Engineer: This site mixes exposed nonpolar and aromatic side chains with charged groups and open backbone. How does a small helical binder cover the greasy parts while giving the polar ones partners? The target is a MoaD/ThiS family protein from Moraxella.

Target sequence: MPSTKTLEILYFASLAEQAGKDAETIRFDGDTLTELYQYLHNQYGFNLATNKLAVAINHEITHWQSTIHDGDTVAFVPPCGRRLNQWQIYIKAHPPLH

Starting minibinder, 67 residues: SKEERRMRTALVALLLQILMENAEILSEKELKEKAVEILSEMFKSFSREEIKKIVDKEVERYKEIAQ

Structure prediction before any mutation:
Amino acid sequence: MPSTKTLEILYFASLAEQAGKDAETIRFDGDTLTELYQYLHNQYGFNLATNKLAVAINHEITHWQSTIHDGDTVAFVPPCGRRLNQWQIYIKAHPPLH
Amino acid sequence: SKEERRMRTALVALLLQILMENAEILSEKELKEKAVEILSEMFKSFSREEIKKIVDKEVERYKEIAQ
Repeated sequence: MPSTKTLEILYFASLAEQAGKDAETIRFDGDTLTELYQYLHNQYGFNLATNKLAVAINHEITHWQSTIHDGDTVAFVPPCGRRLNQWQIYIKAHPPLH
Repeated sequence: SKEERRMRTALVALLLQILMENAEILSEKELKEKAVEILSEMFKSFSREEIKKIVDKEVERYKEIAQ
């Protein structure tokens, strides 16, 4: 049986606009970044293919062949974004523990 | 913590945007300096030294992925 994962997804630039949110927590059964992006692409009607996007998991730049694991934070990063300051606002509202 | 992971992931994602915009234009030294400057201003809870370590490591990772 597939292992259901709880993931945090961070959206940047046009992906954030299309999703209508900067971040969300989802449950997802697939194992790869490509499967995850296809699922989200179908849900939100993203118009960017994976060859236009870079990806990071947790705190590392990675590649599309990476697997995902329960508890991961995944970022999908399109080129050039006019919404860099949106994350500054979000980070102020959700400070890390000291 | 979950908030710390989110913040570190957002930092790396924004670094990735900086790299995608500038890697064809700037030398590696200039790219690292620009990235540290921008990210230090955005993520004030991180020390400049921490950000420099992250930038150094992730620039190397970006070069490996681009091969």

Analyst: The binder's first helix lies across the target's strands and neighboring loops, its second meets a target helix, and its third sits by the target's E60 and I61. All structures and outcomes here are computed, and none is measured experimentally. Each round makes swaps in the template, the best binder so far.

Engineer: What does L16M do in the first helix?

Analyst: It gives a poorer predicted binder. Leucine rests on the target's A54, I61 and V77. Methionine keeps these and reaches V55 and A56, but the binder's R6 and T9 each lose a hydrogen bond, although T9 finds another. The longer chain may shift the helix.

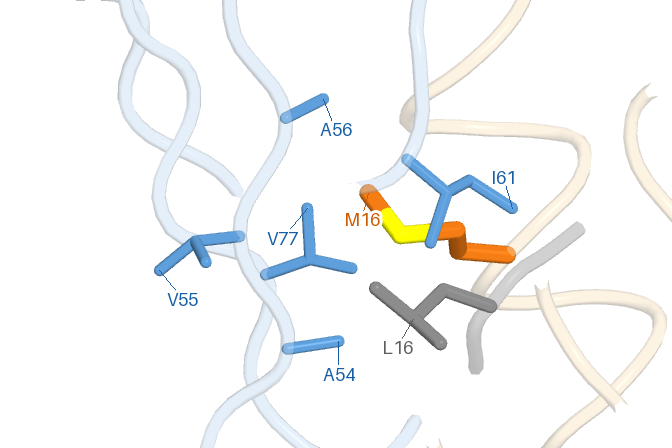
L16M beside target A54, V55, A56, I61 and V77, with the old side chain gray, the new one orange and target residues blue. Dashes in these pictures mark polar contacts in a single prediction; a bond that most other predictions lack is treated as absent in the text.

Engineer: What about R6K/A13D/M20F/E58Q?

Analyst: That set is predicted to destabilize the complex greatly, and no reliable pose emerges. In the template, A13 lies against the target's F12, and M20 against its A54 and P79. Burying a charge or a rigid ring there could be costly, but no single swap can be blamed.

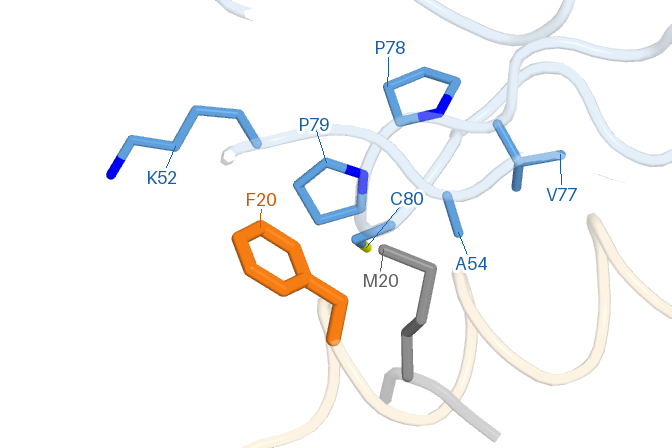
M20F, overlaid on the earlier pose, near target K52, A54, V77 and P78 to C80.

Engineer: And R5K/R6K/A13Q/L19F?

Analyst: This is a much poorer predicted binder, with no trustworthy placement. R5 normally hydrogen-bonds to the target's G71 backbone, and R6 to its E8 and Y90. Lysine keeps the charge but offers fewer hydrogen-bond donors. The added bulk at 13 and 19 could equally be responsible.

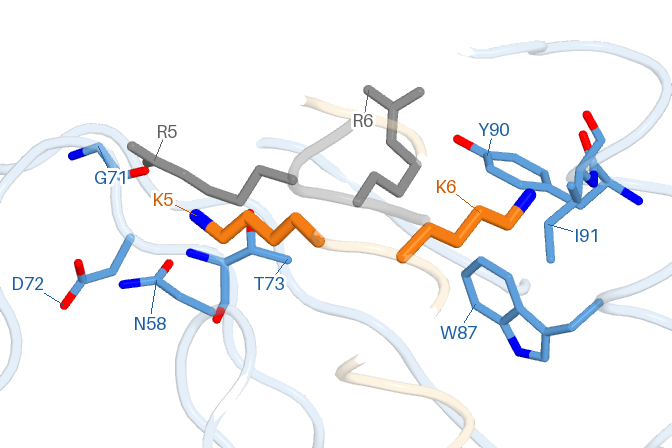
R5K and R6K, overlaid on the earlier pose, with target N58, G71, T73, W87, Y90 and I91.

Engineer: How does R8L fare alone?

Analyst: It is predicted to destabilize the complex severely. Arginine lies against the target's H59, while the leucine variant has no dependable pose. That modest contact doesn't explain so large an effect.

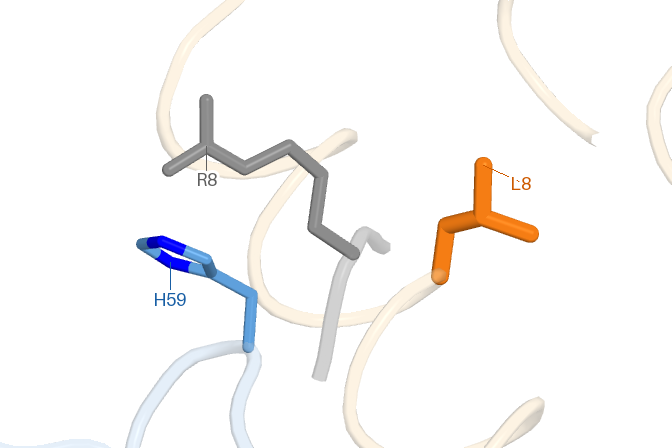
R8L, overlaid on the earlier pose, beside target H59.

Engineer: What happens with E58Q by itself, in the third helix?

Analyst: It makes a better predicted binder. Glutamate already hydrogen-bonds to the backbone of the target's I61. Glutamine keeps that bond, packs against I61 and adds a hydrogen bond to the target's E60. A neutral amide probably replaces repulsion between two acids with a donor. E58Q enters the template.

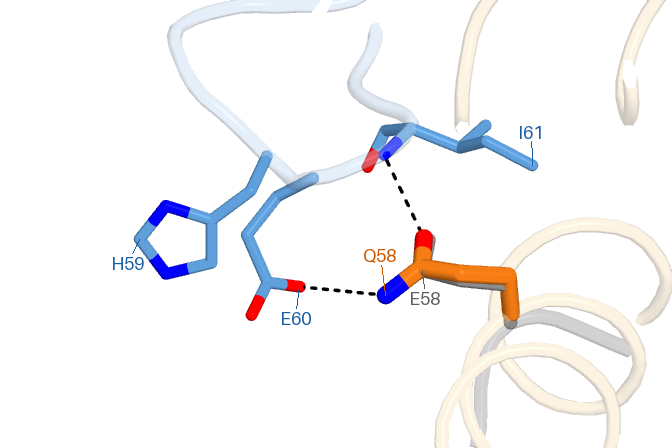
E58Q beside target H59, E60 and I61.

Engineer: From there, what does M7S/L16G/F43R/Q58M give?

Analyst: A far poorer predicted binder. Positions 7 and 43 both leave the target's I91, glycine gives up nearly all of leucine's packing, and methionine cannot make glutamine's hydrogen bonds. Nonpolar cover and polar pairing go together, so their shares are unknown.

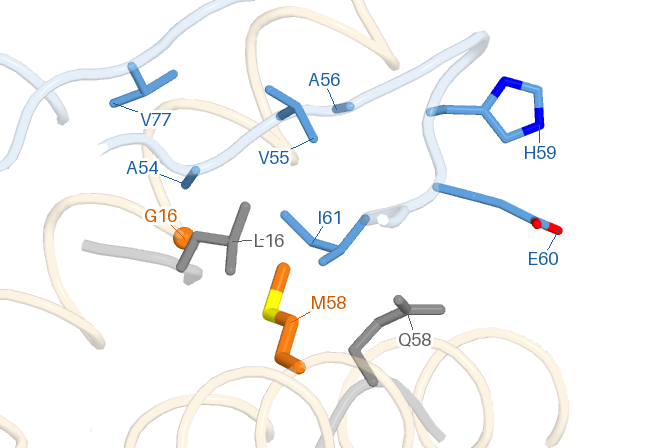
L16G and Q58M with target A54 to A56, H59 to I61, and V77.

Engineer: And K57R, in the third helix?

Analyst: Predicted binding is essentially unchanged. Both residues form a salt bridge with the target's E60, and arginine adds some packing against it. Either positive group seems adequate. The template keeps lysine.

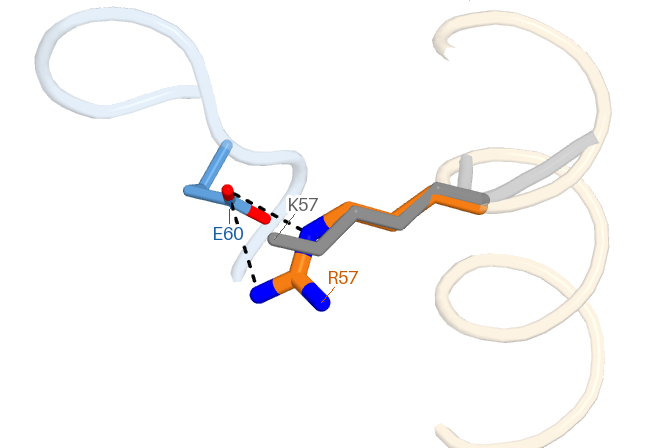
K57R beside target E60.

Engineer: Back in the first helix, what about V12Q?

Analyst: It is predicted to destabilize the complex sharply. Valine nestles against the target's H59, E60 and I61, whereas the glutamine variant has no reliable pose. A longer, polar chain may not fit that space.

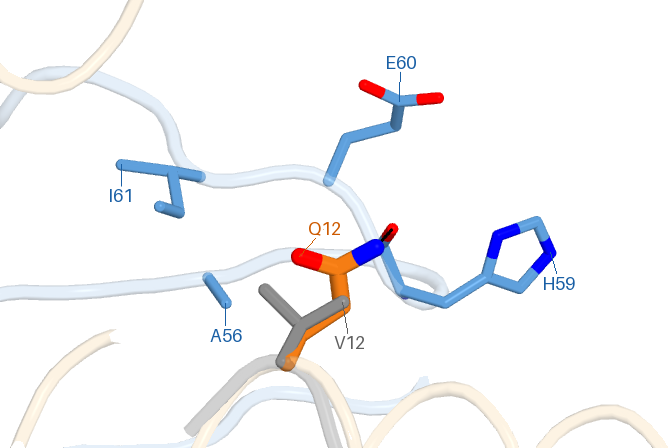
V12Q near target A56, H59, E60 and I61.

Engineer: How does M7I/L16N/L19I/Q58E compare?

Analyst: It is a poorer predicted binder. N16 hydrogen-bonds to the target's V55 backbone but loses V77, and I7 moves from the target's I91 to H94 and P96. Restoring glutamate at 58 removes the bond to the target's E60. That reverses the earlier gain and plausibly contributes.

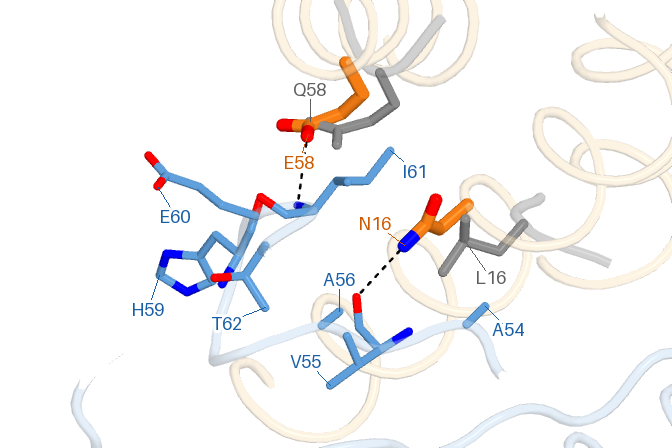
L16N and Q58E with target A54 to A56 and H59 to T62.

Engineer: What does V12L do?

Analyst: The result is a much poorer predicted binder. Leucine keeps only the target's H59, losing E60 and I61, and the binder's R6 comes away from the target's Y90. Since leucine is nonpolar and fares badly like glutamine, size and shape probably matter here.

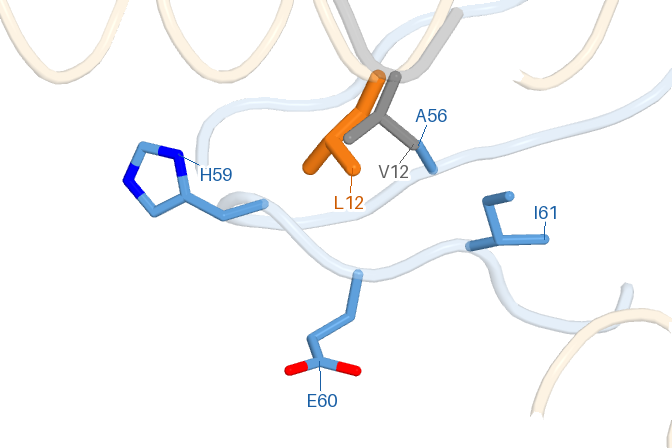
V12L near target A56, H59, E60 and I61.

Engineer: And E3I/R5N/A13M/R61K?

Analyst: Together they are predicted to destabilize the complex strongly. M13 spreads from the target's F12 onto L10, A75 and V77, N5 finds new hydrogen bonds, and K61 pairs with the target's E60. Yet the binder's R6 and A10 lose the target's Y90 and W87. Extra bulk may lever the helix away, though no swap is isolated.

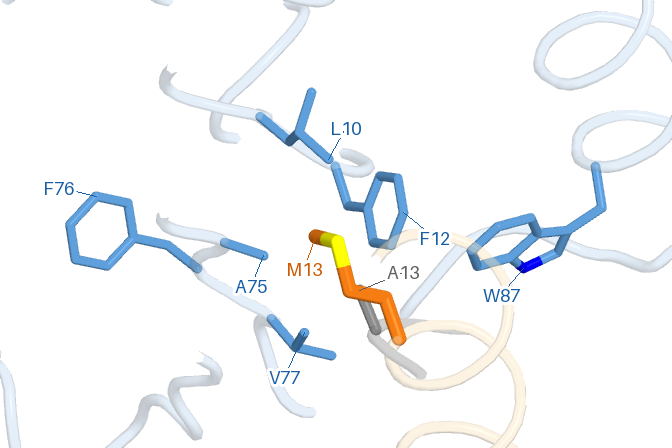
A13M among target L10, F12, A75, F76, V77 and W87.

Engineer: What comes of E3D/T9S/L19V/K57M?

Analyst: Predicted binding is far poorer. T9 packs against the target's L10, N58 and T73; serine, lacking the methyl, loses that packing and bonds to the H59 backbone instead of N58. M57 cannot form the salt bridge with the target's E60. Either loss could matter, while positions 3 and 19 had little contact to lose.

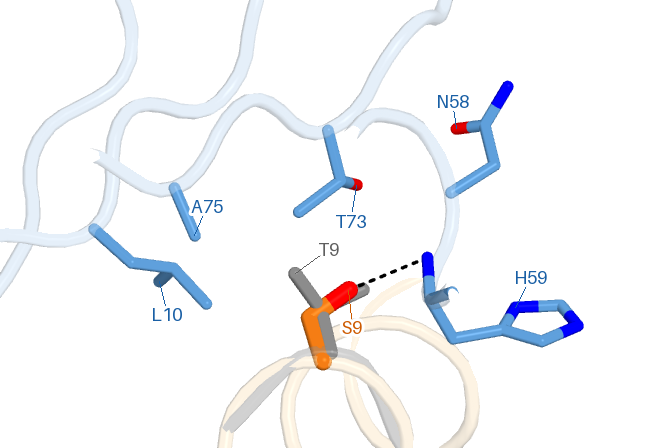
T9S with target L10, N58, H59, T73 and A75.

Engineer: What about R5H/R8A/R61H/Y62L?

Analyst: This combination is predicted to destabilize the complex greatly. H5 stays with the target's N58 but leaves G71 and T73, while the other swapped positions change little. The binder's L14 and M20 also lose the target's W87 and A54. Removing three arginines may alter overall electrostatics, but the contacts give no clear cause.

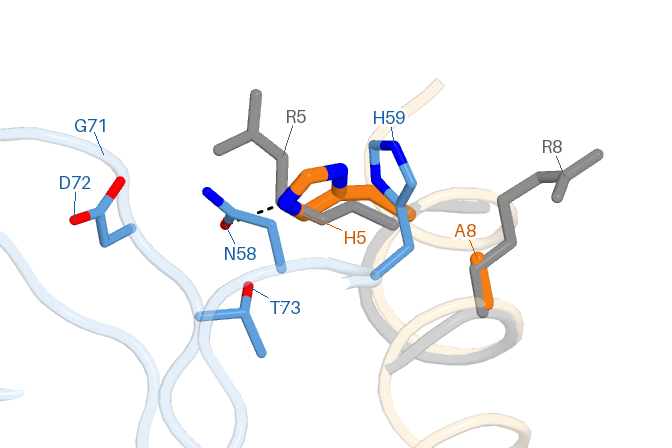
R5H and R8A with target N58, H59, G71, D72 and T73.

Engineer: And Q58A?

Analyst: Alanine makes a poorer predicted binder. It only grazes the target's I61, and the hydrogen bonds to that backbone and to E60 disappear. So glutamine's advantage seems to involve its own contacts, beyond simply removing a negative charge.

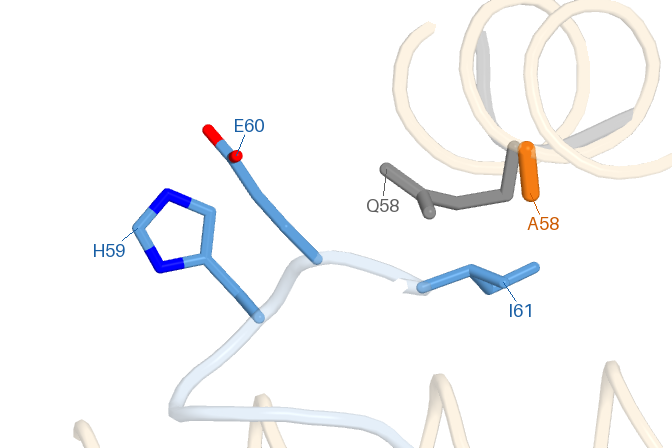
Q58A beside target H59, E60 and I61.

Engineer: What does R5S do?

Analyst: It leaves predicted stability about level. Serine gives up arginine's contacts with the target's N58, G71 and T73, while the binder's Q58 gains a bond to the target's H59 backbone. Those arginine contacts appear dispensable, or are offset. The template retains R5.

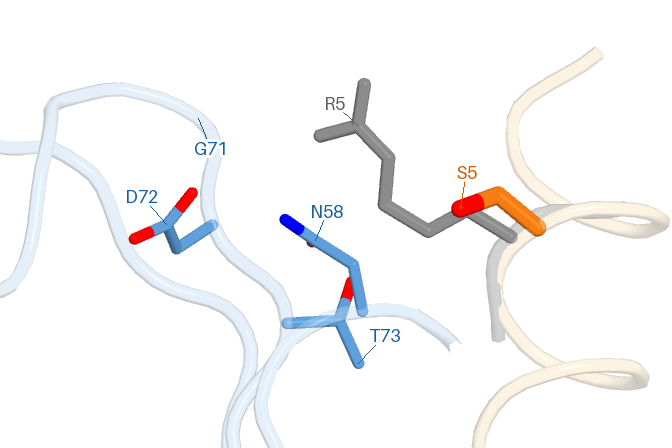
R5S near target N58, G71, D72 and T73.

Engineer: And next door, R6S?

Analyst: That swap is predicted to destabilize the complex. Serine still hydrogen-bonds to the target's E8, but the salt bridge and the contacts with Y90 are gone. Charge and reach apparently count for more here than at position 5.

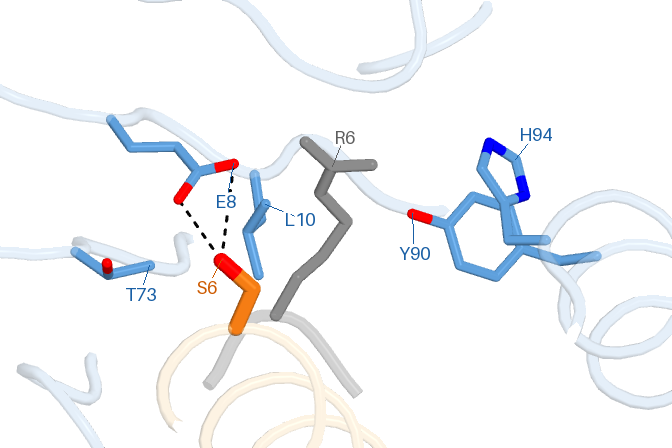
R6S with target E8, L10, T73, Y90 and H94.

Engineer: How does L14F/E21S/K57R/I65L fare?

Analyst: It is a better predicted binder. F14 keeps the target's F12 and W87 and trades L84 for Y90, placing a ring among aromatics. S21 moves from the target's C80 to G81 and hydrogen-bonds to the R82 backbone. L65 adds the target's H63 to I61 and T62, and R57 keeps the E60 salt bridge. The binder's Q17 and I18 also reach W87, although R6 loses Y90. K57R was neutral alone, which points toward the others without singling one out. All four join the template.

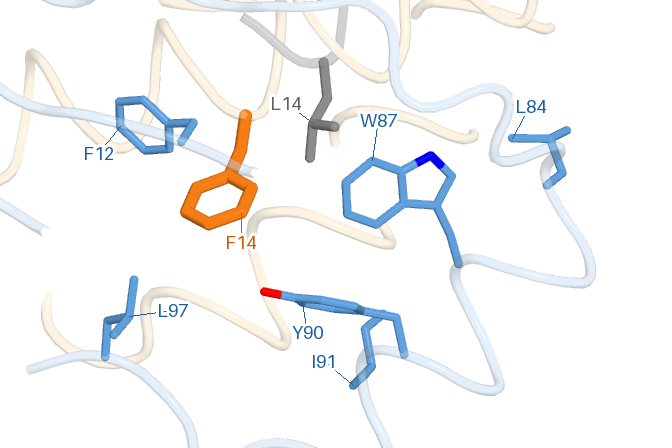
L14F among target F12, L84, W87, Y90, I91 and L97.

Engineer: What does L16M do on this template?

Analyst: Here it is predicted to destabilize the complex greatly. Methionine again adds the target's V55 and A56 to leucine's partners, with no evident loss elsewhere. The contacts don't explain the drop, though a flexible chain may fit less well than branched leucine.

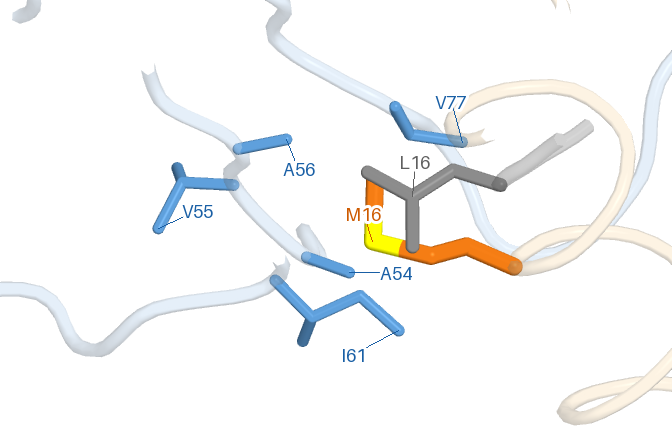
L16M with target A54, V55, A56, I61 and V77.

Engineer: And V12S/F14W/I38F/Y62Q?

Analyst: That gives a far poorer predicted binder. S12 bonds to the target's H59 backbone but loses I61. W14 keeps phenylalanine's partners, F38 extends from the target's W87 to L84, Q88 and I91, and Q62 loses a marginal contact. Losing valine is a plausible cause, given the other swaps at 12, but the larger rings might also crowd the interface.

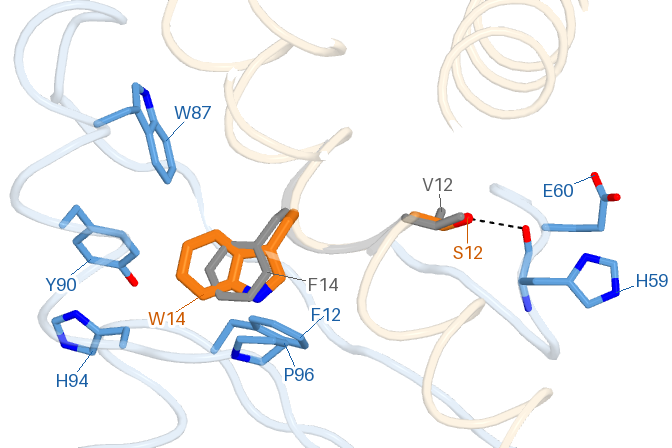
F14W and V12S with target F12, H59, E60, W87, Y90, H94 and P96.

Engineer: Which design comes out best overall?

Analyst: The one carrying L14F/E21S/K57R/E58Q/I65L. It is a far better predicted binder than the start, and its interface is modelled with confidence.

Final sequence: SKEERRMRTALVAFLLQILMSNAEILSEKELKEKAVEILSEMFKSFSREEIKKIVDRQVERYKELAQ

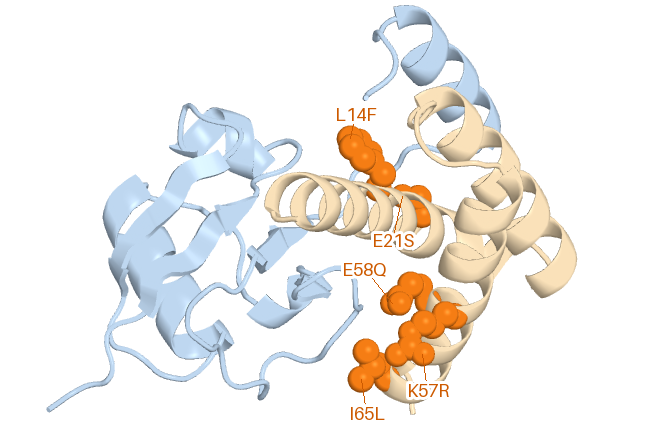
The whole final complex, with the target pale blue, the binder pale orange and side chains that differ from the start as orange spheres.

Engineer: So what does this target want from a binder?

Analyst: The predictions favor a closely fitted first helix. That means compact valine at 12 against the target's H59 and I61, leucine at 16 on its A54, I61 and V77, and arginine at 6 paired with its E8. Arginine at 8 is also worth keeping, though the reason is unclear, whereas position 5 tolerates serine.

On the third helix, they favor glutamine at 58, bonding to the target's E60 and I61 backbone, with lysine or arginine at 57. Phenylalanine at 14 in the target's aromatic patch, serine at 21 by its loop backbone and leucine at 65 are supported only as a group. T9 and A13 never changed alone, but every set altering them fared poorly.

They disfavor longer chains at 12, methionine at 16, and an acid or alanine at 58. More contacts alone do not make a better predicted binder: the side chain has to suit the space and the charge it faces.